# Fitting a nanobody to an Sm domain

How does a binder grip a surface where greasy side chains lie among charged ones? Covering the first is favorable, but covering the second strips away water that needs a polar replacement. Our target, an Sm domain-containing protein from Tubulinosematidae, poses this problem across a site made largely of strands. All structures and binding effects here are computed predictions, with no experimental measurement behind them.

Target: MPATNIFESFINKEISVKTQDTMYYGKLISIDGYLNCILENSTIVFNNNELKEDVLFIKGASIDHISIK

Starting nanobody: EVQLQASGGGFVQPGGSLRLSCAASGYTIGDHPMGWFRQAPGKEREFVSAIDSDSDDTTYYADSVKGRFTISRDNSKNTVYLQMNSLRAEDTATYYCAPVKKVSGSGDVSGYDYWGQGTQVTVSS

Structure prediction before any mutation:
Amino acid sequence: MPATNIFESFINKEISVKTQDTMYYGKLISIDGYLNCILENSTIVFNNNELKEDVLFIKGASIDHISIK
Amino acid sequence: EVQLQASGGGFVQPGGSLRLSCAASGYTIGDHPMGWFRQAPGKEREFVSAIDSDSDDTTYYADSVKGRFTISRDNSKNTVYLQMNSLRAEDTATYYCAPVKKVSGSGDVSGYDYWGQGTQVTVSS
Repeated sequence: MPATNIFESFINKEISVKTQDTMYYGKLISIDGYLNCILENSTIVFNNNELKEDVLFIKGASIDHISIK
Repeated sequence: EVQLQASGGGFVQPGGSLRLSCAASGYTIGDHPMGWFRQAPGKEREFVSAIDSDSDDTTYYADSVKGRFTISRDNSKNTVYLQMNSLRAEDTATYYCAPVKKVSGSGDVSGYDYWGQGTQVTVSS
């Protein structure tokens, strides 16, 4: 059963990723079956602060949900 | 202090292969995810591949290189490699290695912002 195949359609799209207290925005470049993912041109938002990162690797264990923008 | 040097580039015909190396000093390759990036003239730098620091050594690839490129790591040599097969003209670029910032399972962001000099890969057209 290919549980991660629905997120493969998100590749190369602008997405949002929510963890407990942080939102990550960026282009999804790669994702695996454990929701570990690579985002490009990322914006990290927490506590009214914003940080930019060229590439960000996010461990799936921290992810609350992933959405297309 | 921290130095990352990519090497192994060259001139190659379409369909050919090259193996890039990224040797680190002042930095332990196995402690953090590492990535390969590339930049063609007049274009923005783009992600190519990454390898996680966990014991699994899980690998990640941009769609444009998936199935043709293989990232690997040798912790005893403090070196990351990129095996590039079935090269195409659009793979022509300067290739860089760098650590990839990581959001851990607990939500903490870690990593370093270091870039070395790149190595040129030219695939004839």

Numbering is sequential along each chain, rather than by an antibody scheme. Initially, the binder's framework residues F37, F47 and Y60 cover a patch including target I29, I38, V55 and F57. CDR2 faces target K59, and CDR3 forms backbone hydrogen bonds with target F57 and K59. Each variant edits the incumbent, the best design so far, and is compared with it.

## 1. K102M

In CDR3, K102 rests against target F57 and K59, bringing two positive charges close. What happens with methionine?

Result: Predicted binding is stronger, and the edit stays. M102 keeps both contacts, while binder D63 and G105 gain hydrogen bonds to target N12 and T19. A long, neutral chain may preserve the packing while easing repulsion.

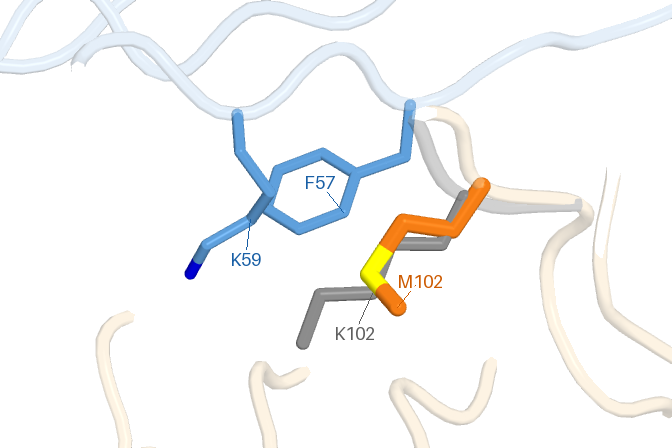
K102M beside target F57 and K59, with the old side chain gray, the new one orange and target residues blue. Each close-up shows one of several predicted models, with close polar atoms joined by dashes; the text follows the consensus of the predictions, so the two can differ.

## 2. V100I

V100 in CDR3 only grazes target I38, V55 and F57. What does an extra carbon do?

Result: The variant underperforms in silico. I100 meets target F57, but binder F47 loses target V55, and binder D63 its bond to target N12. The added bulk may unsettle its neighbors.

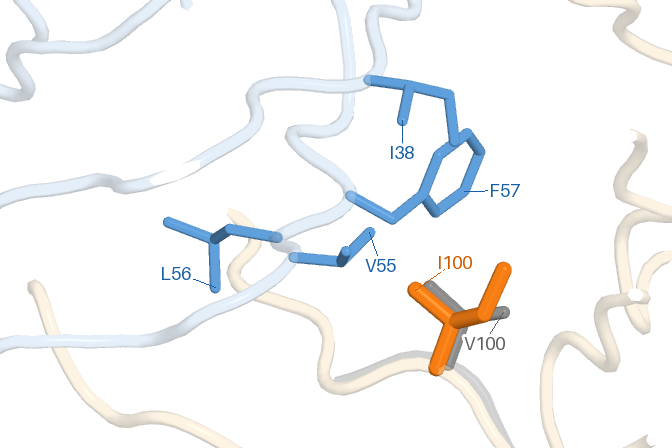
V100I with target I38, V55, L56 and F57.

## 3. V109L

Farther along CDR3, V109 brushes target I44, L51, E53 and L56. How does leucine compare?

Result: It is expected to enhance affinity and joins the incumbent. L109 only skims target I44 and L56, and binder G105 and G107 lose hydrogen bonds to target T19 and Y24. The contacts do not explain the gain.

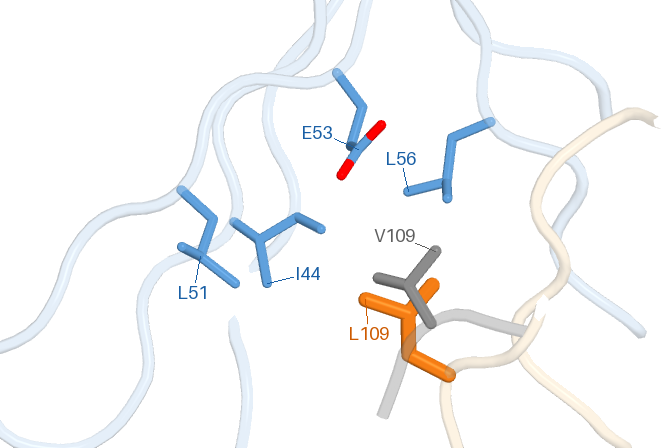
V109L with target I44, L51, E53 and L56.

## 4. S106R

S106 in CDR3 has no lasting contact with the target. What if it becomes a long, charged arginine?

Result: The predicted effect is negative. R106 makes only glancing contact with target Q20 and T22. It finds no salt bridge, so its charge probably earns little.

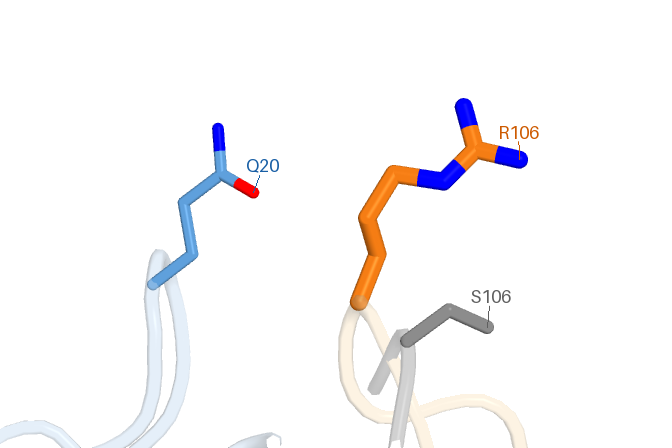
S106R near target Q20, with the old binder laid onto the new pose.

## 5. M102V + S106R

M102 lies against target F57 and K59, while S106 is free. How do valine and arginine fare together?

Result: The pair is predicted to bind more weakly. V102 keeps both partners, and R106 just brushes target D21 and T22. This comparison alone cannot apportion the loss.

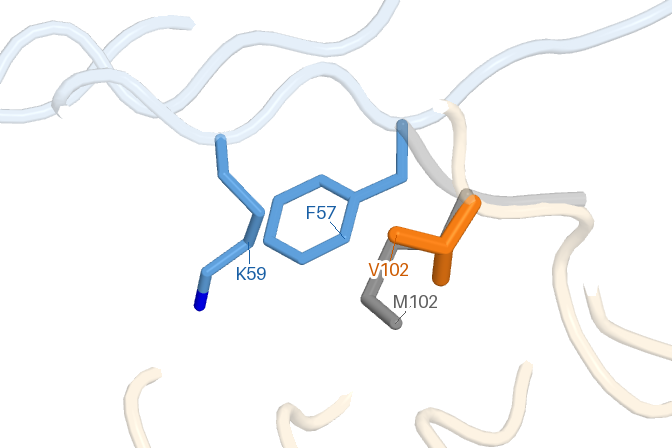
M102V with target F57 and K59.

## 6. M102V

What if only M102, over target F57 and K59, becomes valine?

Result: Predicted binding is weaker, so this edit carries a cost without the arginine. V102 still touches both residues, but a short, branched chain may cover them less well than a long, flexible one.

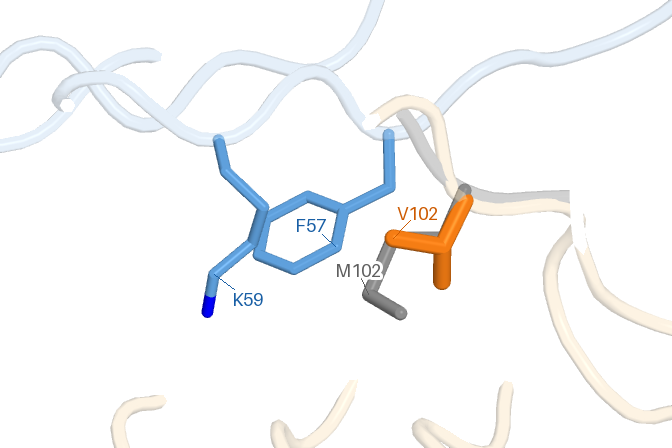
M102V alone, beside target F57 and K59.

## 7. V100I

With L109 in place, V100 lightly touches target V55 and F57. How does isoleucine behave in this setting?

Result: Predicted binding is essentially unchanged, and the incumbent stands. I100 again meets target F57, now without losses elsewhere. In neither setting does that contact bring an advantage.

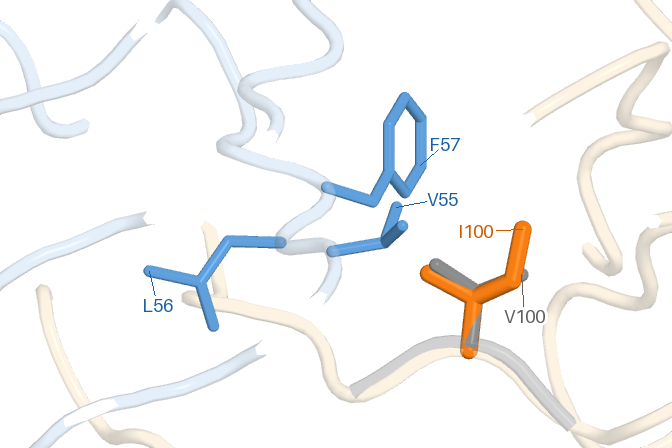
V100I with target V55, L56 and F57.

## 8. T58S + M102K

T58 in CDR2 grazes target D32, and M102 covers target F57 and K59. What follows from trimming the first to serine and returning the second to lysine?

Result: The variant outperforms in silico, and both edits carry forward. S58 has no regular partner. K102 keeps the packing, now without the close approach of like charges. Neither edit can be credited alone, but lysine is evidently acceptable here, perhaps because its long stem serves as methionine's does.

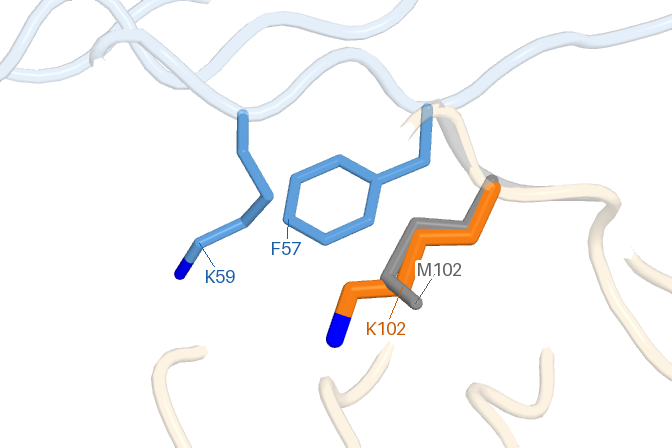
M102K with target F57 and K59.

## 9. G105L

In CDR3, G105 forms a backbone hydrogen bond with target S62. What happens when it gains a leucine side chain?

Result: The edit is expected to reduce affinity. L105 leans on target K59, but the backbone bond disappears, as does that between binder Y60 and target N36. Glycine may permit a loop shape that leucine resists.

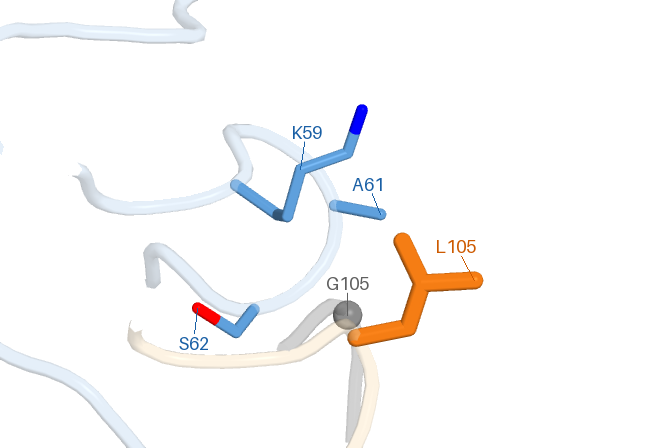
G105L with target K59, A61 and S62.

## 10. D52E + L109R

D52 in CDR2 touches target F57 and forms a salt bridge with target K59; L109 skims target I44 and L56. What do a longer acid and an arginine bring?

Result: Predicted binding is far weaker. E52 keeps both interactions and R109 reaches target F46, but binder P33 loses target F57. Binder D56 replaces binder D54 in bridging to target K59. The longer acid may displace its neighbors, though either edit could be responsible.

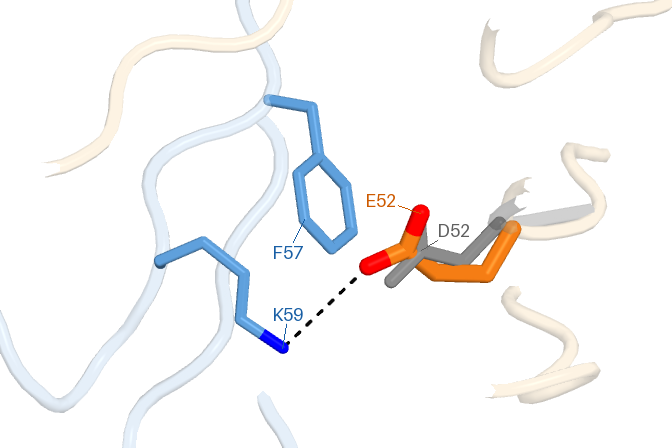
D52E with target F57 and K59.

## 11. D52G + D54N

Both CDR2 aspartates form salt bridges with target K59, and D52 also touches target F57. What if both become neutral?

Result: The predicted effect is strongly negative. Neither G52 nor N54 holds a contact. Binder D56 picks up target K59, but apparently cannot make up for the lost pair.

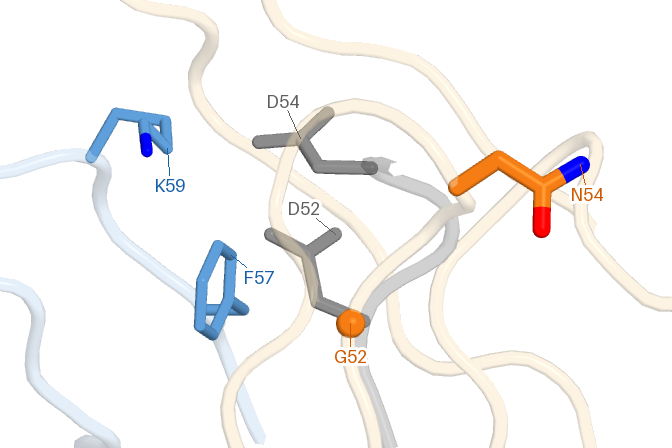
D52G + D54N with target F57 and K59.

## 12. D54E + S104K

D54 pairs with target K59, while S104 in CDR3 brushes target K59 and S62. How do glutamate and lysine compare?

Result: They underperform in silico. E54 loses the salt bridge, and K104 finds no stable partner. Binder S106 gains hydrogen bonds to target D21, but binder V103 and G105 lose backbone bonds to target K59 and S62. Either edit may disturb the arrangement around the target's lysine.

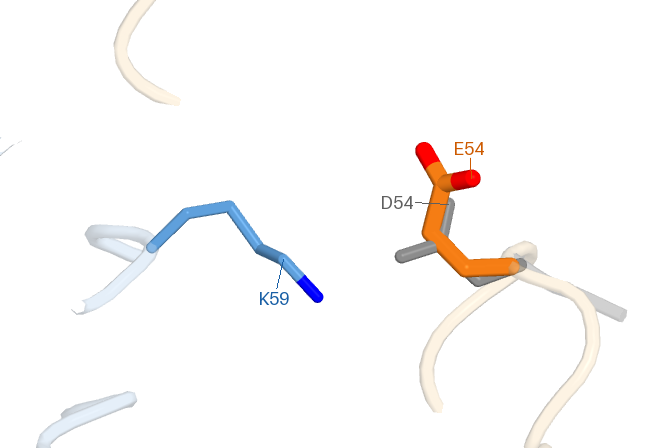
D54E beside target K59.

## 13. V103L

V103 in CDR3 nestles among target Y24, L56 and I58, its backbone bonded to target F57 and K59. How does leucine sit here?

Result: The variant is predicted to bind much more weakly. L103 keeps those backbone bonds but loses target L56, and binder G105 and Y60 lose hydrogen bonds to target S62 and N36. Valine's compact, strand-favoring shape probably fits better.

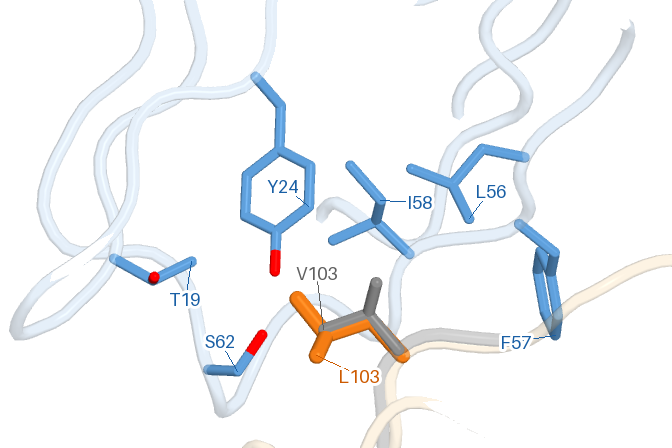
V103L with target T19, Y24, L56, F57, I58 and S62.

## 14. D52K

D52 touches target F57 and pairs with target K59. What does reversing its charge do?

Result: It is expected to reduce affinity sharply. K52 still meets target F57, but puts a positive charge beside target K59. Repulsion replacing attraction is the likely cause.

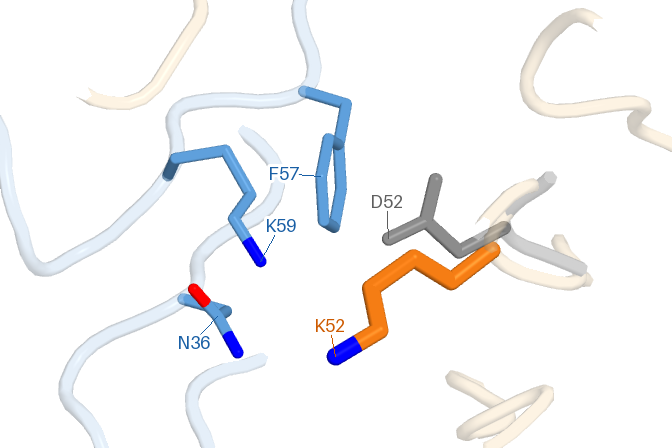
D52K with target N36, F57 and K59.

## 15. K101P

K101 in CDR3 lies along target E53, forms a salt bridge with it, and bonds through its backbone to target F57. What changes with proline?

Result: Predicted binding is weaker. P101 retains the packing and backbone bond but not the salt bridge, and binder G105 releases target S62. Both lost charge and added rigidity may contribute.

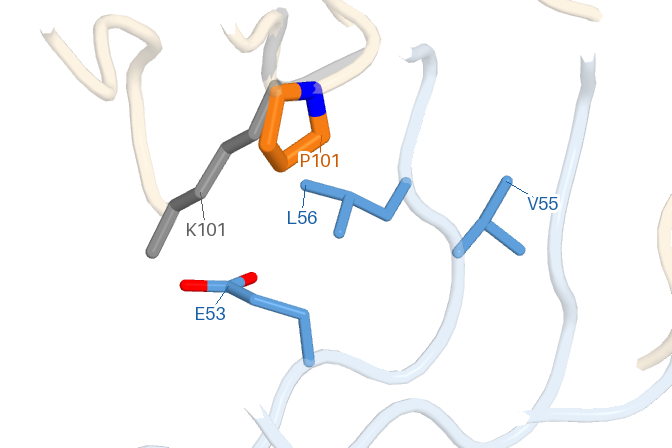
K101P with target E53, V55 and L56.

## 16. K102D

K102 rests on target F57 and K59. How does an aspartate fare beside that lysine?

Result: The variant underperforms badly in silico. D102 keeps target F57 but forms no salt bridge, and binder V103 and G105 lose backbone bonds to target K59 and S62. As with valine, a short side chain seems ill suited here.

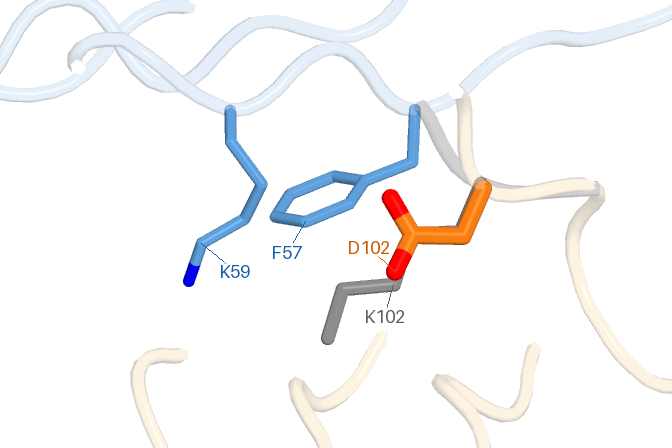
K102D with target F57 and K59.

## 17. A50F

A50 in CDR2 lightly touches target I38. What does an aromatic ring do here?

Result: The predicted effect is strongly negative. F50 reaches target I38 and F57, but binder P33 loses target F57, and binder F47 loses both target V55 and its backbone bond to target E40. The ring probably crowds out established contacts.

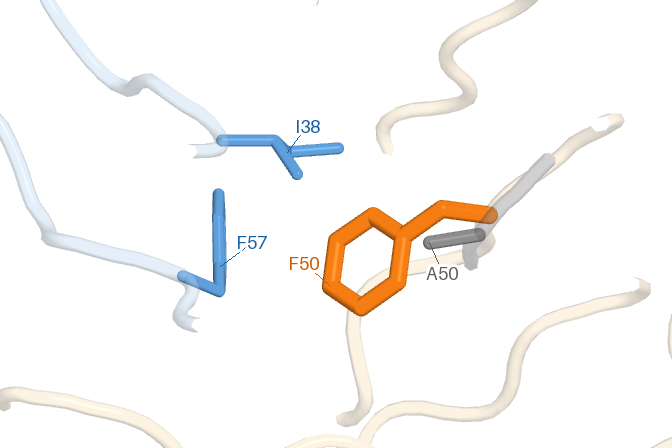
A50F with target I38 and F57.

## What this target wants

The best design is variant 8, which differs from the start by T58S + V109L. Its modelled interface is confident, and its predicted binding is far stronger.

Final nanobody: EVQLQASGGGFVQPGGSLRLSCAASGYTIGDHPMGWFRQAPGKEREFVSAIDSDSDDSTYYADSVKGRFTISRDNSKNTVYLQMNSLRAEDTATYYCAPVKKVSGSGDLSGYDYWGQGTQVTVSS

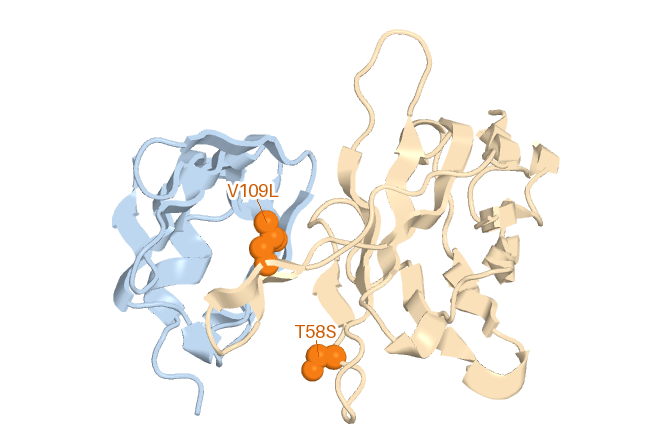
The final complex, with the target pale blue, the binder pale orange and side chains that differ from the start as orange spheres.

The predictions favor a CDR3 that pairs its backbone with target F57, K59 and S62. Along it, they favor lysine at 101 for target E53, a long lysine or methionine at 102, compact valine at 103 and glycine at 105. Leucine is preferred to valine at 109, for unclear reasons. In CDR2, they favor aspartates at 52 and 54 facing target K59, and a small residue at 50. Binder P33, F37, F47 and Y60, never edited, supply the rings that cover the target's hydrophobic patch.

The predictions disfavor extra bulk at 50, 103 or 105, short side chains at 102, arginine at 106, and removing or reversing the CDR2 charges. On this surface, a new contact is worth little when it displaces established packing or backbone bonds.